Designing a nanobody against YloU

The target is YloU, an alkaline shock family protein from Pseudonocardiaceae, and the chain used here may be a single domain of it. The site is a helical surface rich in alanine, leucine and isoleucine, bordered by a loop that carries arginine and aspartate.

Target sequence: MTSDLDADLIAAAVRAVPEVSGLDSGRFGDIATYLPGRRVVGVRIRPEEIAIGVISRYPASVAEVASAVRAAIGRGDRPVRVAVMDMVLPATAPAALGRLAVKEEHS

The binder is a nanobody of 121 residues, which starts as: QVQLQESGGGLVQPGGSLRLSCAASGFTLDDYIMSWVRQAPGEGREWVSFISASAGYTYYADSVKGRFTIARDNVKNTLYLLMDSLKSDDTAVYYCAKHSLNVGSNGFSYWGQGTQVTVSS

Every structure and outcome here is computed rather than measured. Residues are numbered sequentially along each chain, not by an antibody scheme. Each mutant is made from the best design so far, called the reference, and compared with it.

At the start, the binder's CDR1 makes a salt bridge from Asp31 to target Arg75. CDR2 lies against the helices and hydrogen bonds to the backbone of target Ala71 and Ala72, while CDR3 sets Leu101 against target Ile10 and Ile50.

The binder bearing Ala53Ser/His99Ile is predicted to stick to the target worse than the reference. In the reference, Ala53 in CDR2 makes a backbone hydrogen bond with target Ala72, and His99 in CDR3 bonds to target Asp6 while resting on Leu9. Isoleucine cannot supply that side-chain bond, but the mutant has no reliable modelled placement, and either replacement could be responsible. Both are dropped.

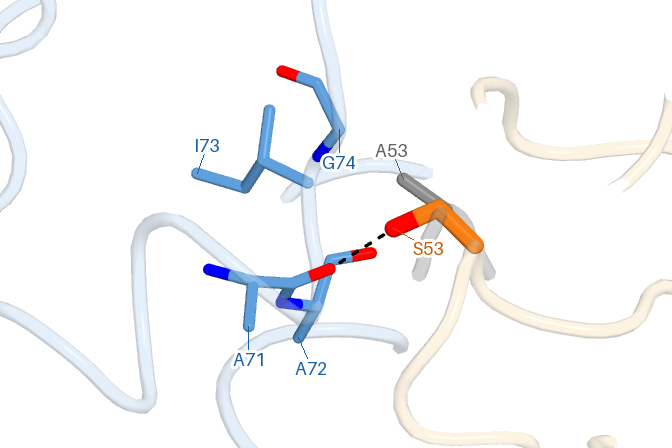
Ala53Ser beside target Ala71, Ala72, Ile73 and Gly74, with the old side chain gray, the new one orange and target residues blue. These views use one predicted model apiece and draw its polar contacts as dashes; some don't hold up in repeat predictions, and the text doesn't count them.

For Asn102Gly, the predicted binding outlook is positive. The backbone of this CDR3 residue switches its hydrogen bond from target Asp6 to Arg78. Its neighbours adjust too: binder Leu101 reaches target Ile73, Val103 moves from target Ile45 to Arg78, and His99 loses its bond to target Asp6. Removing the asparagine may let the loop settle differently against the target. This mutant becomes the reference.

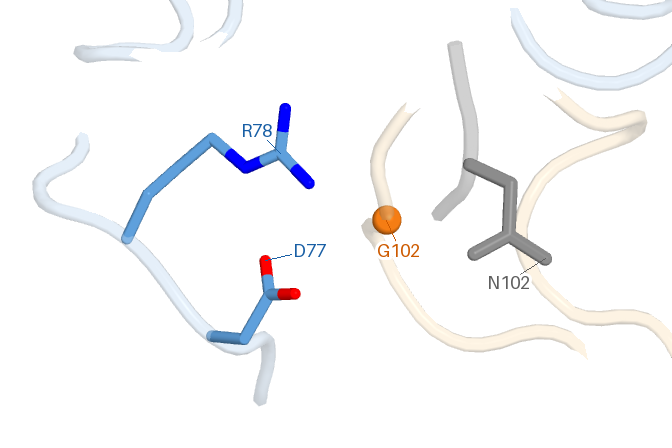
Asn102Gly near target Asp77 and Arg78, with the old binder laid onto the new pose.

Computed binding after Ser54Asn/His99Leu moves neither up nor down to any real degree. Asn54 in CDR2 still bonds to the backbone of target Ala71, although the bonds to it from the binder's backbone at 54 and 55 disappear. Leu99 lies against target Asp6 and Ile10, where histidine touched Leu9. Gains and losses may cancel, and the reference stays.

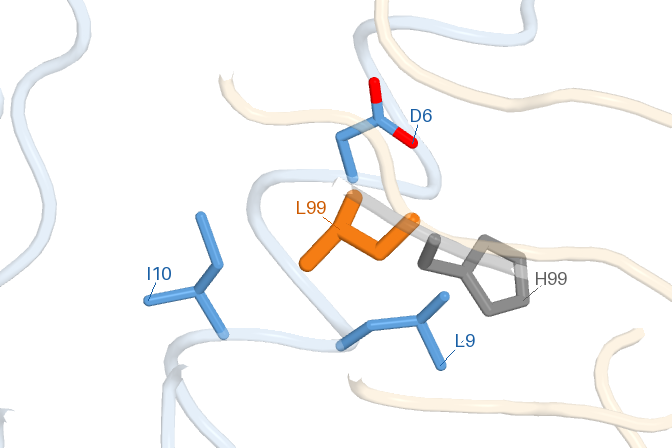
His99Leu with target Asp6, Leu9 and Ile10.

The Phe50Leu mutant's modelled grip on the target is far looser than before. Binder Phe50, in CDR2, covers target Leu9, Ala12 and Ala13 on one helix face, and with leucine no dependable arrangement of the complex emerges. Leucine is also hydrophobic, so the problem may be how its forked side chain fits this patch. Phe50 is retained.

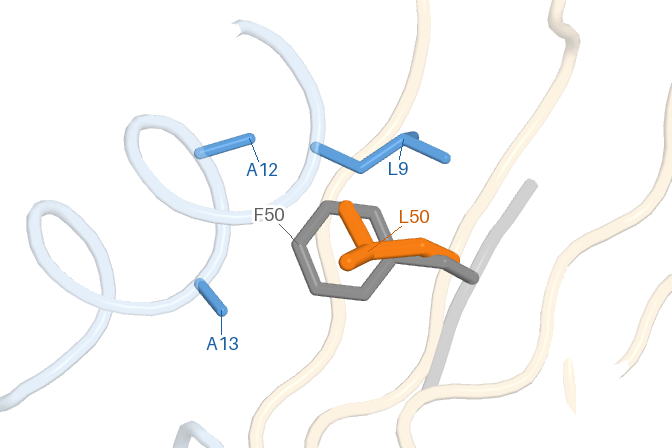
Phe50Leu with target Leu9, Ala12 and Ala13.

Predicted affinity after Ser52Thr stands about level with that of the reference. Ser52 in CDR2 touches target Ala72, and threonine, with its extra methyl group, also reaches Ala13. Elsewhere, binder Asp31 and Tyr32 lose their packing against target Arg75, which may offset the gain. The replacement is not kept.

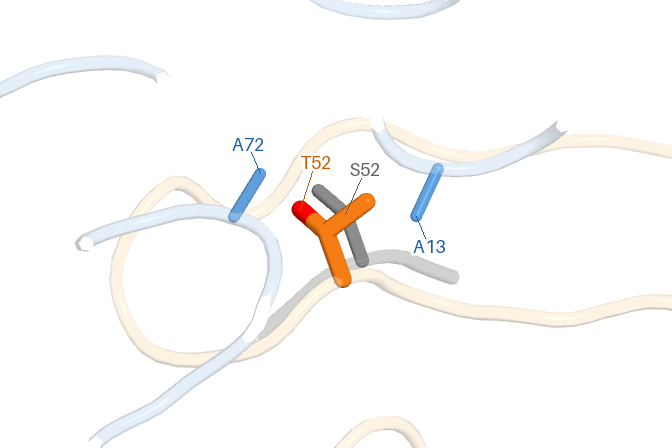
Ser52Thr with target Ala13 and Ala72.

The binder bearing Tyr32Gln/Ile33Leu is expected to hold the target far less well than the reference. In CDR1, Tyr32 lies against target Arg75, and Ile33 against target Leu9 and Ile73. The mutant cannot be placed with confidence. Losing the aromatic ring or reshaping the aliphatic side chain could each be costly, and neither replacement is carried forward.

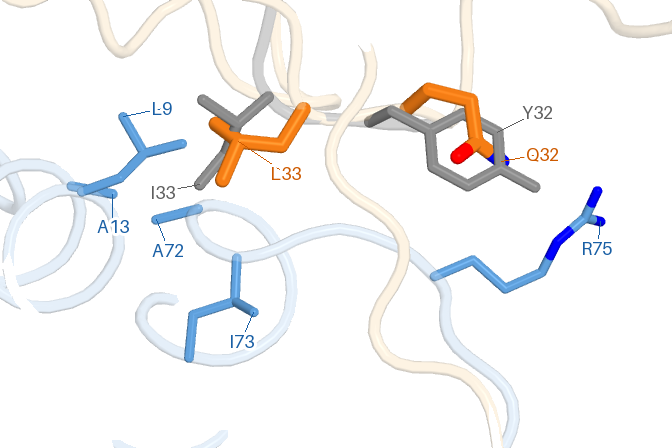
Tyr32Gln/Ile33Leu with target Leu9, Ala13, Ala72, Ile73 and Arg75.

For Leu101Trp, the computed binding outlook is roughly neutral. Leu101 in CDR3 sits among target Ile10, Ile50 and Ile73. Tryptophan keeps these partners, touches target Asp6 and hydrogen bonds to the backbone of Ile73, while its own backbone bond shifts from target Asp77 to Arg78. The pocket seems to accept a larger hydrophobic group without rewarding it, and leucine stays.

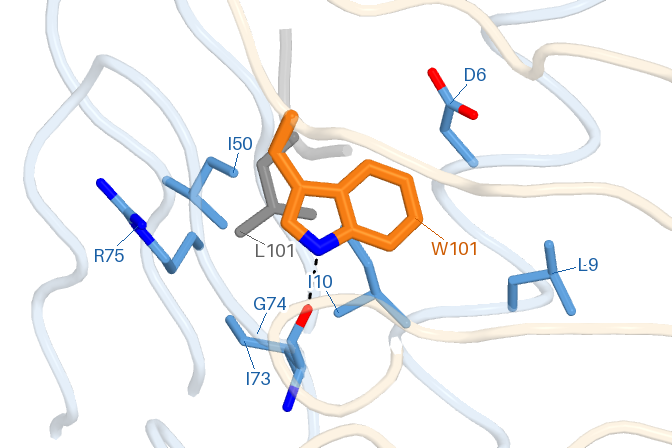
Leu101Trp among target residues including Asp6, Ile10, Ile50 and Ile73.

Predicted binding after Ala55Gly/Leu101Ala/Ser105Glu moves sharply downward. In the reference, Ala55 rests on target Ala71 and Ala72, Leu101 occupies the isoleucine pocket, and Ser105 only grazes target Asp6. The mutant's position is uncertain. Emptying the pocket is a plausible cause, but so are a more flexible CDR2 and a new negative charge near an aspartate. All three are discarded.

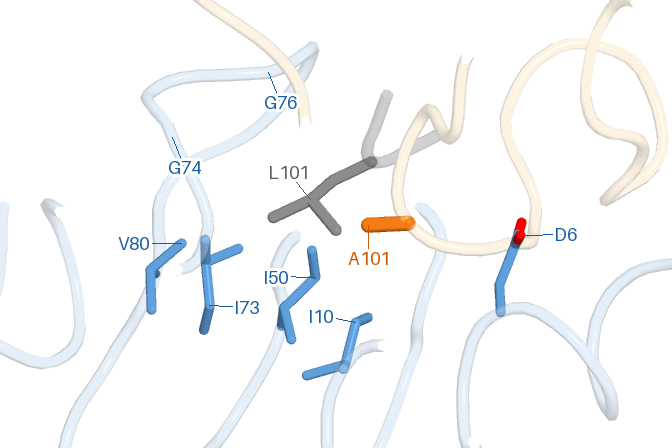
Leu101Ala among target residues including Ile10, Ile50, Ile73 and Val80.

The Asp31Thr/Phe50Ile/Ser100Thr mutant's predicted grip is much looser than before. It removes the charge that pairs with target Arg75 and the ring that covers target Leu9, Ala12 and Ala13, whereas binder Ser100 has little contact to lose. No trustworthy structure results, so the loss cannot be assigned to one replacement. The reference is unchanged.

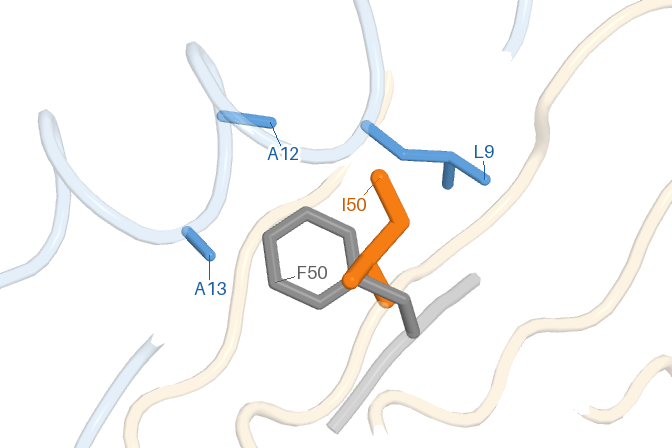
Phe50Ile with target Leu9, Ala12 and Ala13.

Modelled affinity after His99Leu/Gly102Asp stands above that of the reference. Leu99 spreads across target Asp6, Leu9 and Ile10, where histidine met only Leu9. Asp102 keeps the backbone bond to target Arg78, leans on Asp77 and hydrogen bonds to its backbone, which may compensate for bringing like charges together. His99Leu is neutral alongside Ser54Asn, hinting that Asp102 matters, but neither replacement is tested alone. Both enter the reference.

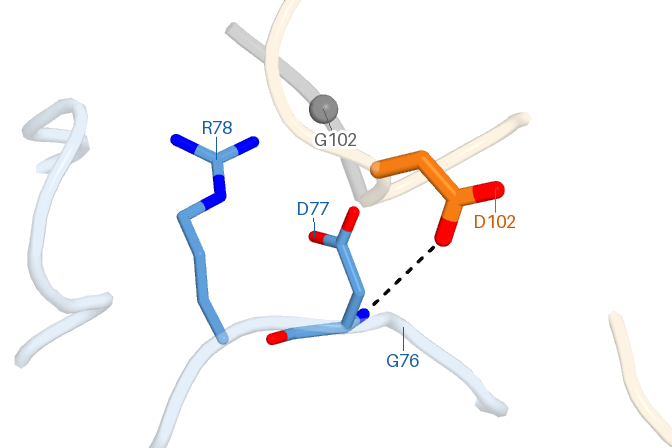
Gly102Asp with target Gly76, Asp77 and Arg78.

For Phe50Met, the predicted outlook for binding is favorable. Methionine covers the same target residues as the ring: Leu9, Ala12 and Ala13. Around it, binder Ile33 gains target Ile10, and binder Tyr59 gains target Ala12. An unbranched, flexible chain may adapt to the helix in a way leucine does not, letting its neighbours close in. Met50 is carried forward.

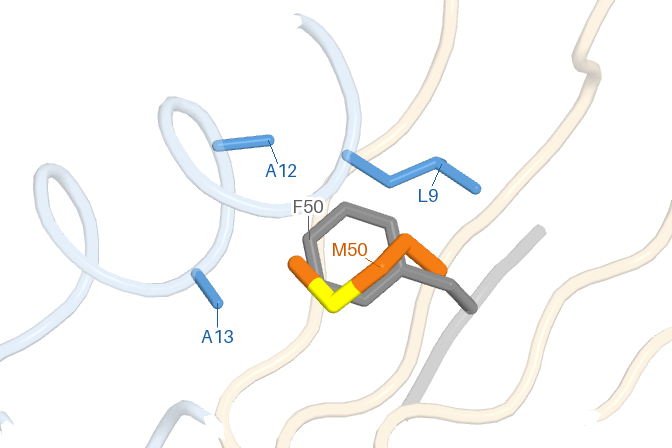
Phe50Met with target Leu9, Ala12 and Ala13.

Computed binding after Asp31Tyr/Ser52Met/Tyr57Ser falls far below the reference. These replacements remove the salt bridge to target Arg75, put a long side chain where serine meets target Ala72, and take away the CDR2 ring that covers target Ala16, Val17 and Pro18. Any of these could hurt, and the complex is too uncertain to distinguish them. None is kept.

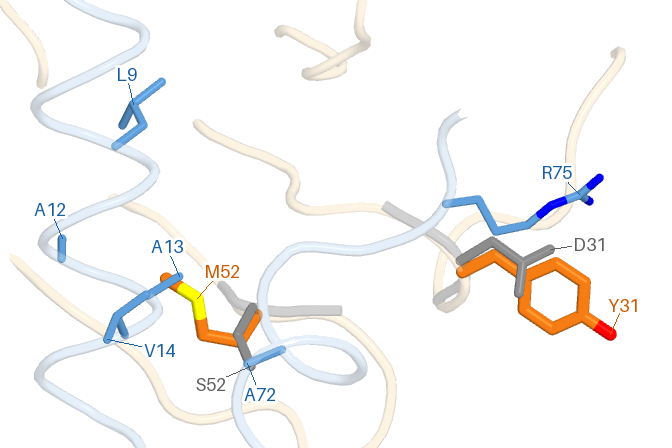
Asp31Tyr and Ser52Met laid onto the earlier design's pose, near target residues including Ala13, Ala72 and Arg75.

The Ser100Asp/Val103Thr/Phe108Lys mutant's modelled grip is tighter than before. All three positions lie in CDR3. Residue 100 has no stable target contact in either form. Val103 rests on target Asp77 and Arg78, whereas Thr103 hydrogen bonds to Asp77 through both backbone and side chain. Phe108 contacts target Asp6, Ile45 and Arg78, whereas Lys108 merely brushes target Met1. A hydroxyl suits the charged loop, but its contribution is not isolated. The three pass into the reference together.

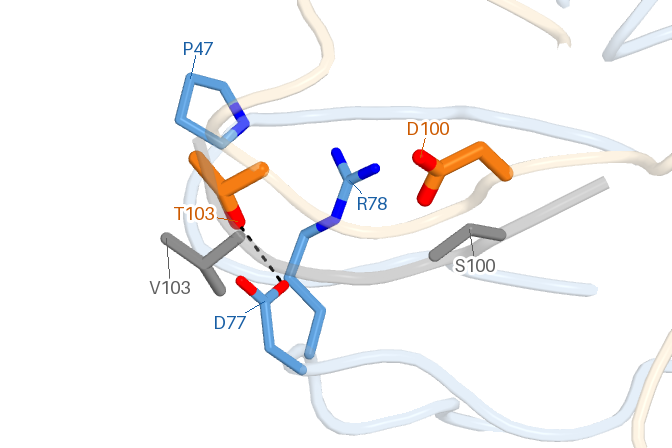
Val103Thr and Ser100Asp with target Pro47, Asp77 and Arg78.

The binder bearing Ser52Thr, in this new background, is predicted to stick about as well as the reference. Threonine again adds target Ala13 to the contact with Ala72, but binder Ile33 loses target Leu9 and Ile10, and binder Ser35 loses Leu9. The methyl group appears to redistribute packing without improving it, and serine stays.

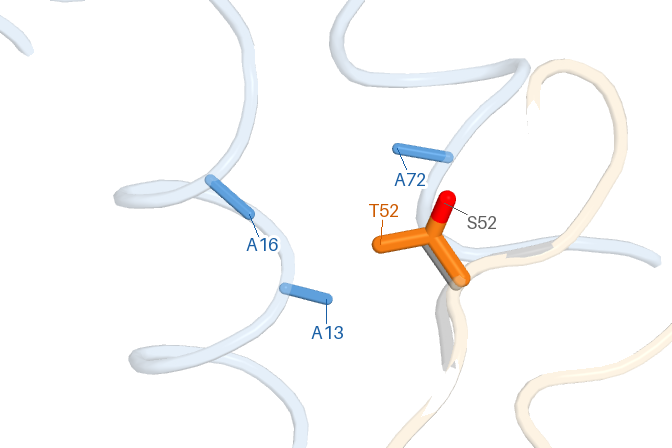
Ser52Thr with target Ala13, Ala16 and Ala72.

For Met50Asn/Gly107His, the expected binding outlook is about neutral. Asn50 keeps contact with target Ala12 and trades methionine's other packing for a hydrogen bond to the backbone of Leu9. In CDR3, where glycine hardly reaches the target, His107 touches target Ser3 and bonds to Asp6. One replacement may be masking the other, and neither is adopted.

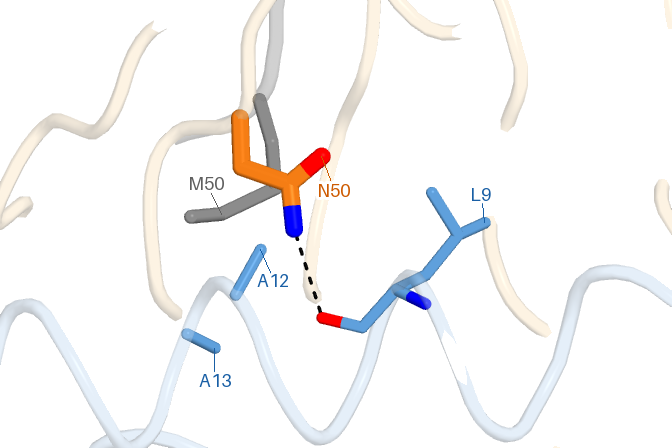
Met50Asn with target Leu9, Ala12 and Ala13.

Predicted binding after Met50Phe moves steeply downward. The restored ring touches target Ala12 and Ala13 but misses Leu9. Binder Ile33 and Ser35 also lose target Leu9, and Ile33 loses target Ile10. The rigid ring probably holds its neighbours off the helix, consistent with the earlier gain from the opposite replacement. Met50 remains.

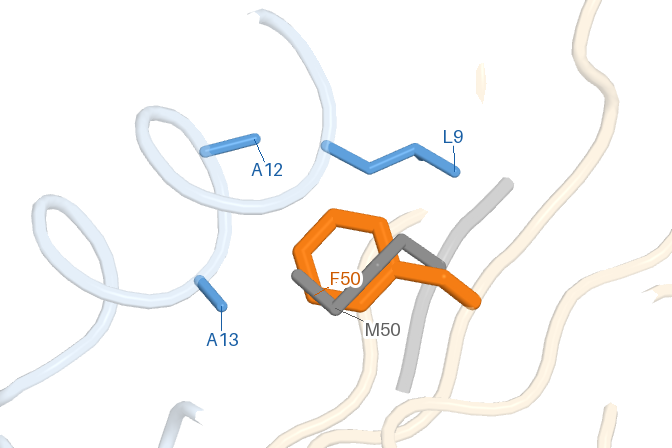
Met50Phe with target Leu9, Ala12 and Ala13.

Computed affinity after Ser109Ile stands below that of the reference. Ser109 in CDR3 hydrogen bonds to target Asp6, while isoleucine lies against target Leu5 instead. Framework Trp47 also loses its contact with target Leu9 and Ala12. The new hydrophobic contact apparently fails to repay these losses, and serine is retained.

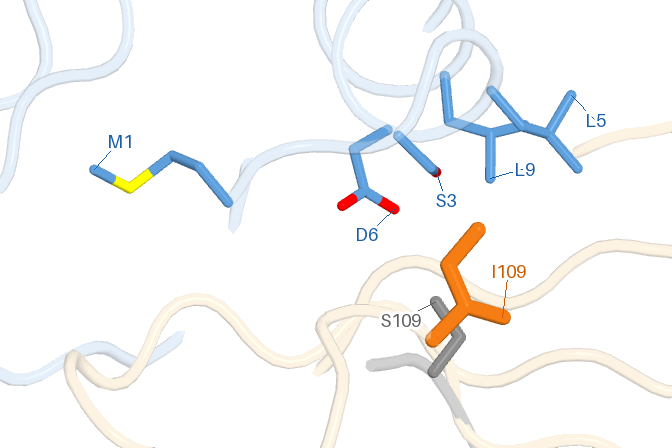
Ser109Ile with target Met1, Ser3, Leu5, Asp6 and Leu9.

The best design overall is Phe50Met/His99Leu/Ser100Asp/Asn102Asp/Val103Thr/Phe108Lys, with position 102 reached by way of glycine. It is predicted to bind far better than the starting nanobody, and its interface is modelled with confidence.

Final sequence: QVQLQESGGGLVQPGGSLRLSCAASGFTLDDYIMSWVRQAPGEGREWVSMISASAGYTYYADSVKGRFTIARDNVKNTLYLLMDSLKSDDTAVYYCAKLDLDTGSNGKSYWGQGTQVTVSS

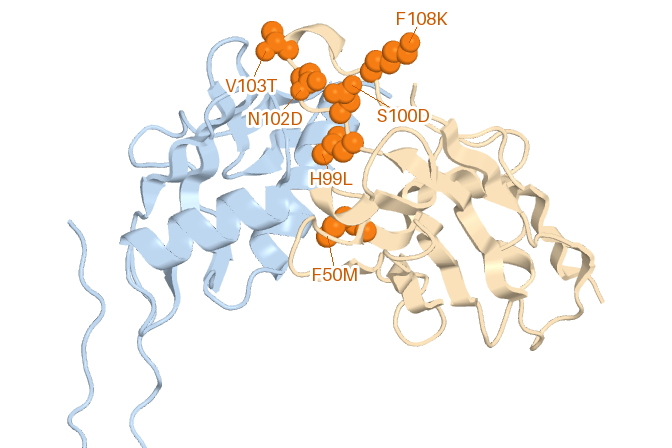
The final complex, with the target pale blue, the binder pale orange and the side chains that differ from the start as orange spheres.

On the target's helical face, around Leu9, Ile10, Ala12 and Ala13, the predictions favor close hydrophobic packing from binder Ile33, Trp47, Met50 and Leu99. Position 50 gives the clearest evidence: methionine is preferred to phenylalanine, leucine fares badly, and asparagine is tolerated at least alongside His107. At binder position 101, either leucine or tryptophan suits the pocket by target Ile10 and Ile50, and at 52 either serine or threonine fits.

At the charged edges, the predictions favor polar partners: binder Asp31 for target Arg75, Asp102 and Thr103 for the target loop at Asp77, and Ser109 for target Asp6. They argue against exchanging that serine's hydroxyl for a hydrophobic group. With less certainty, because the replacements come in groups, they also argue against shrinking binder Leu101 or Tyr57 and against disturbing CDR1 at Asp31, Tyr32 and Ile33.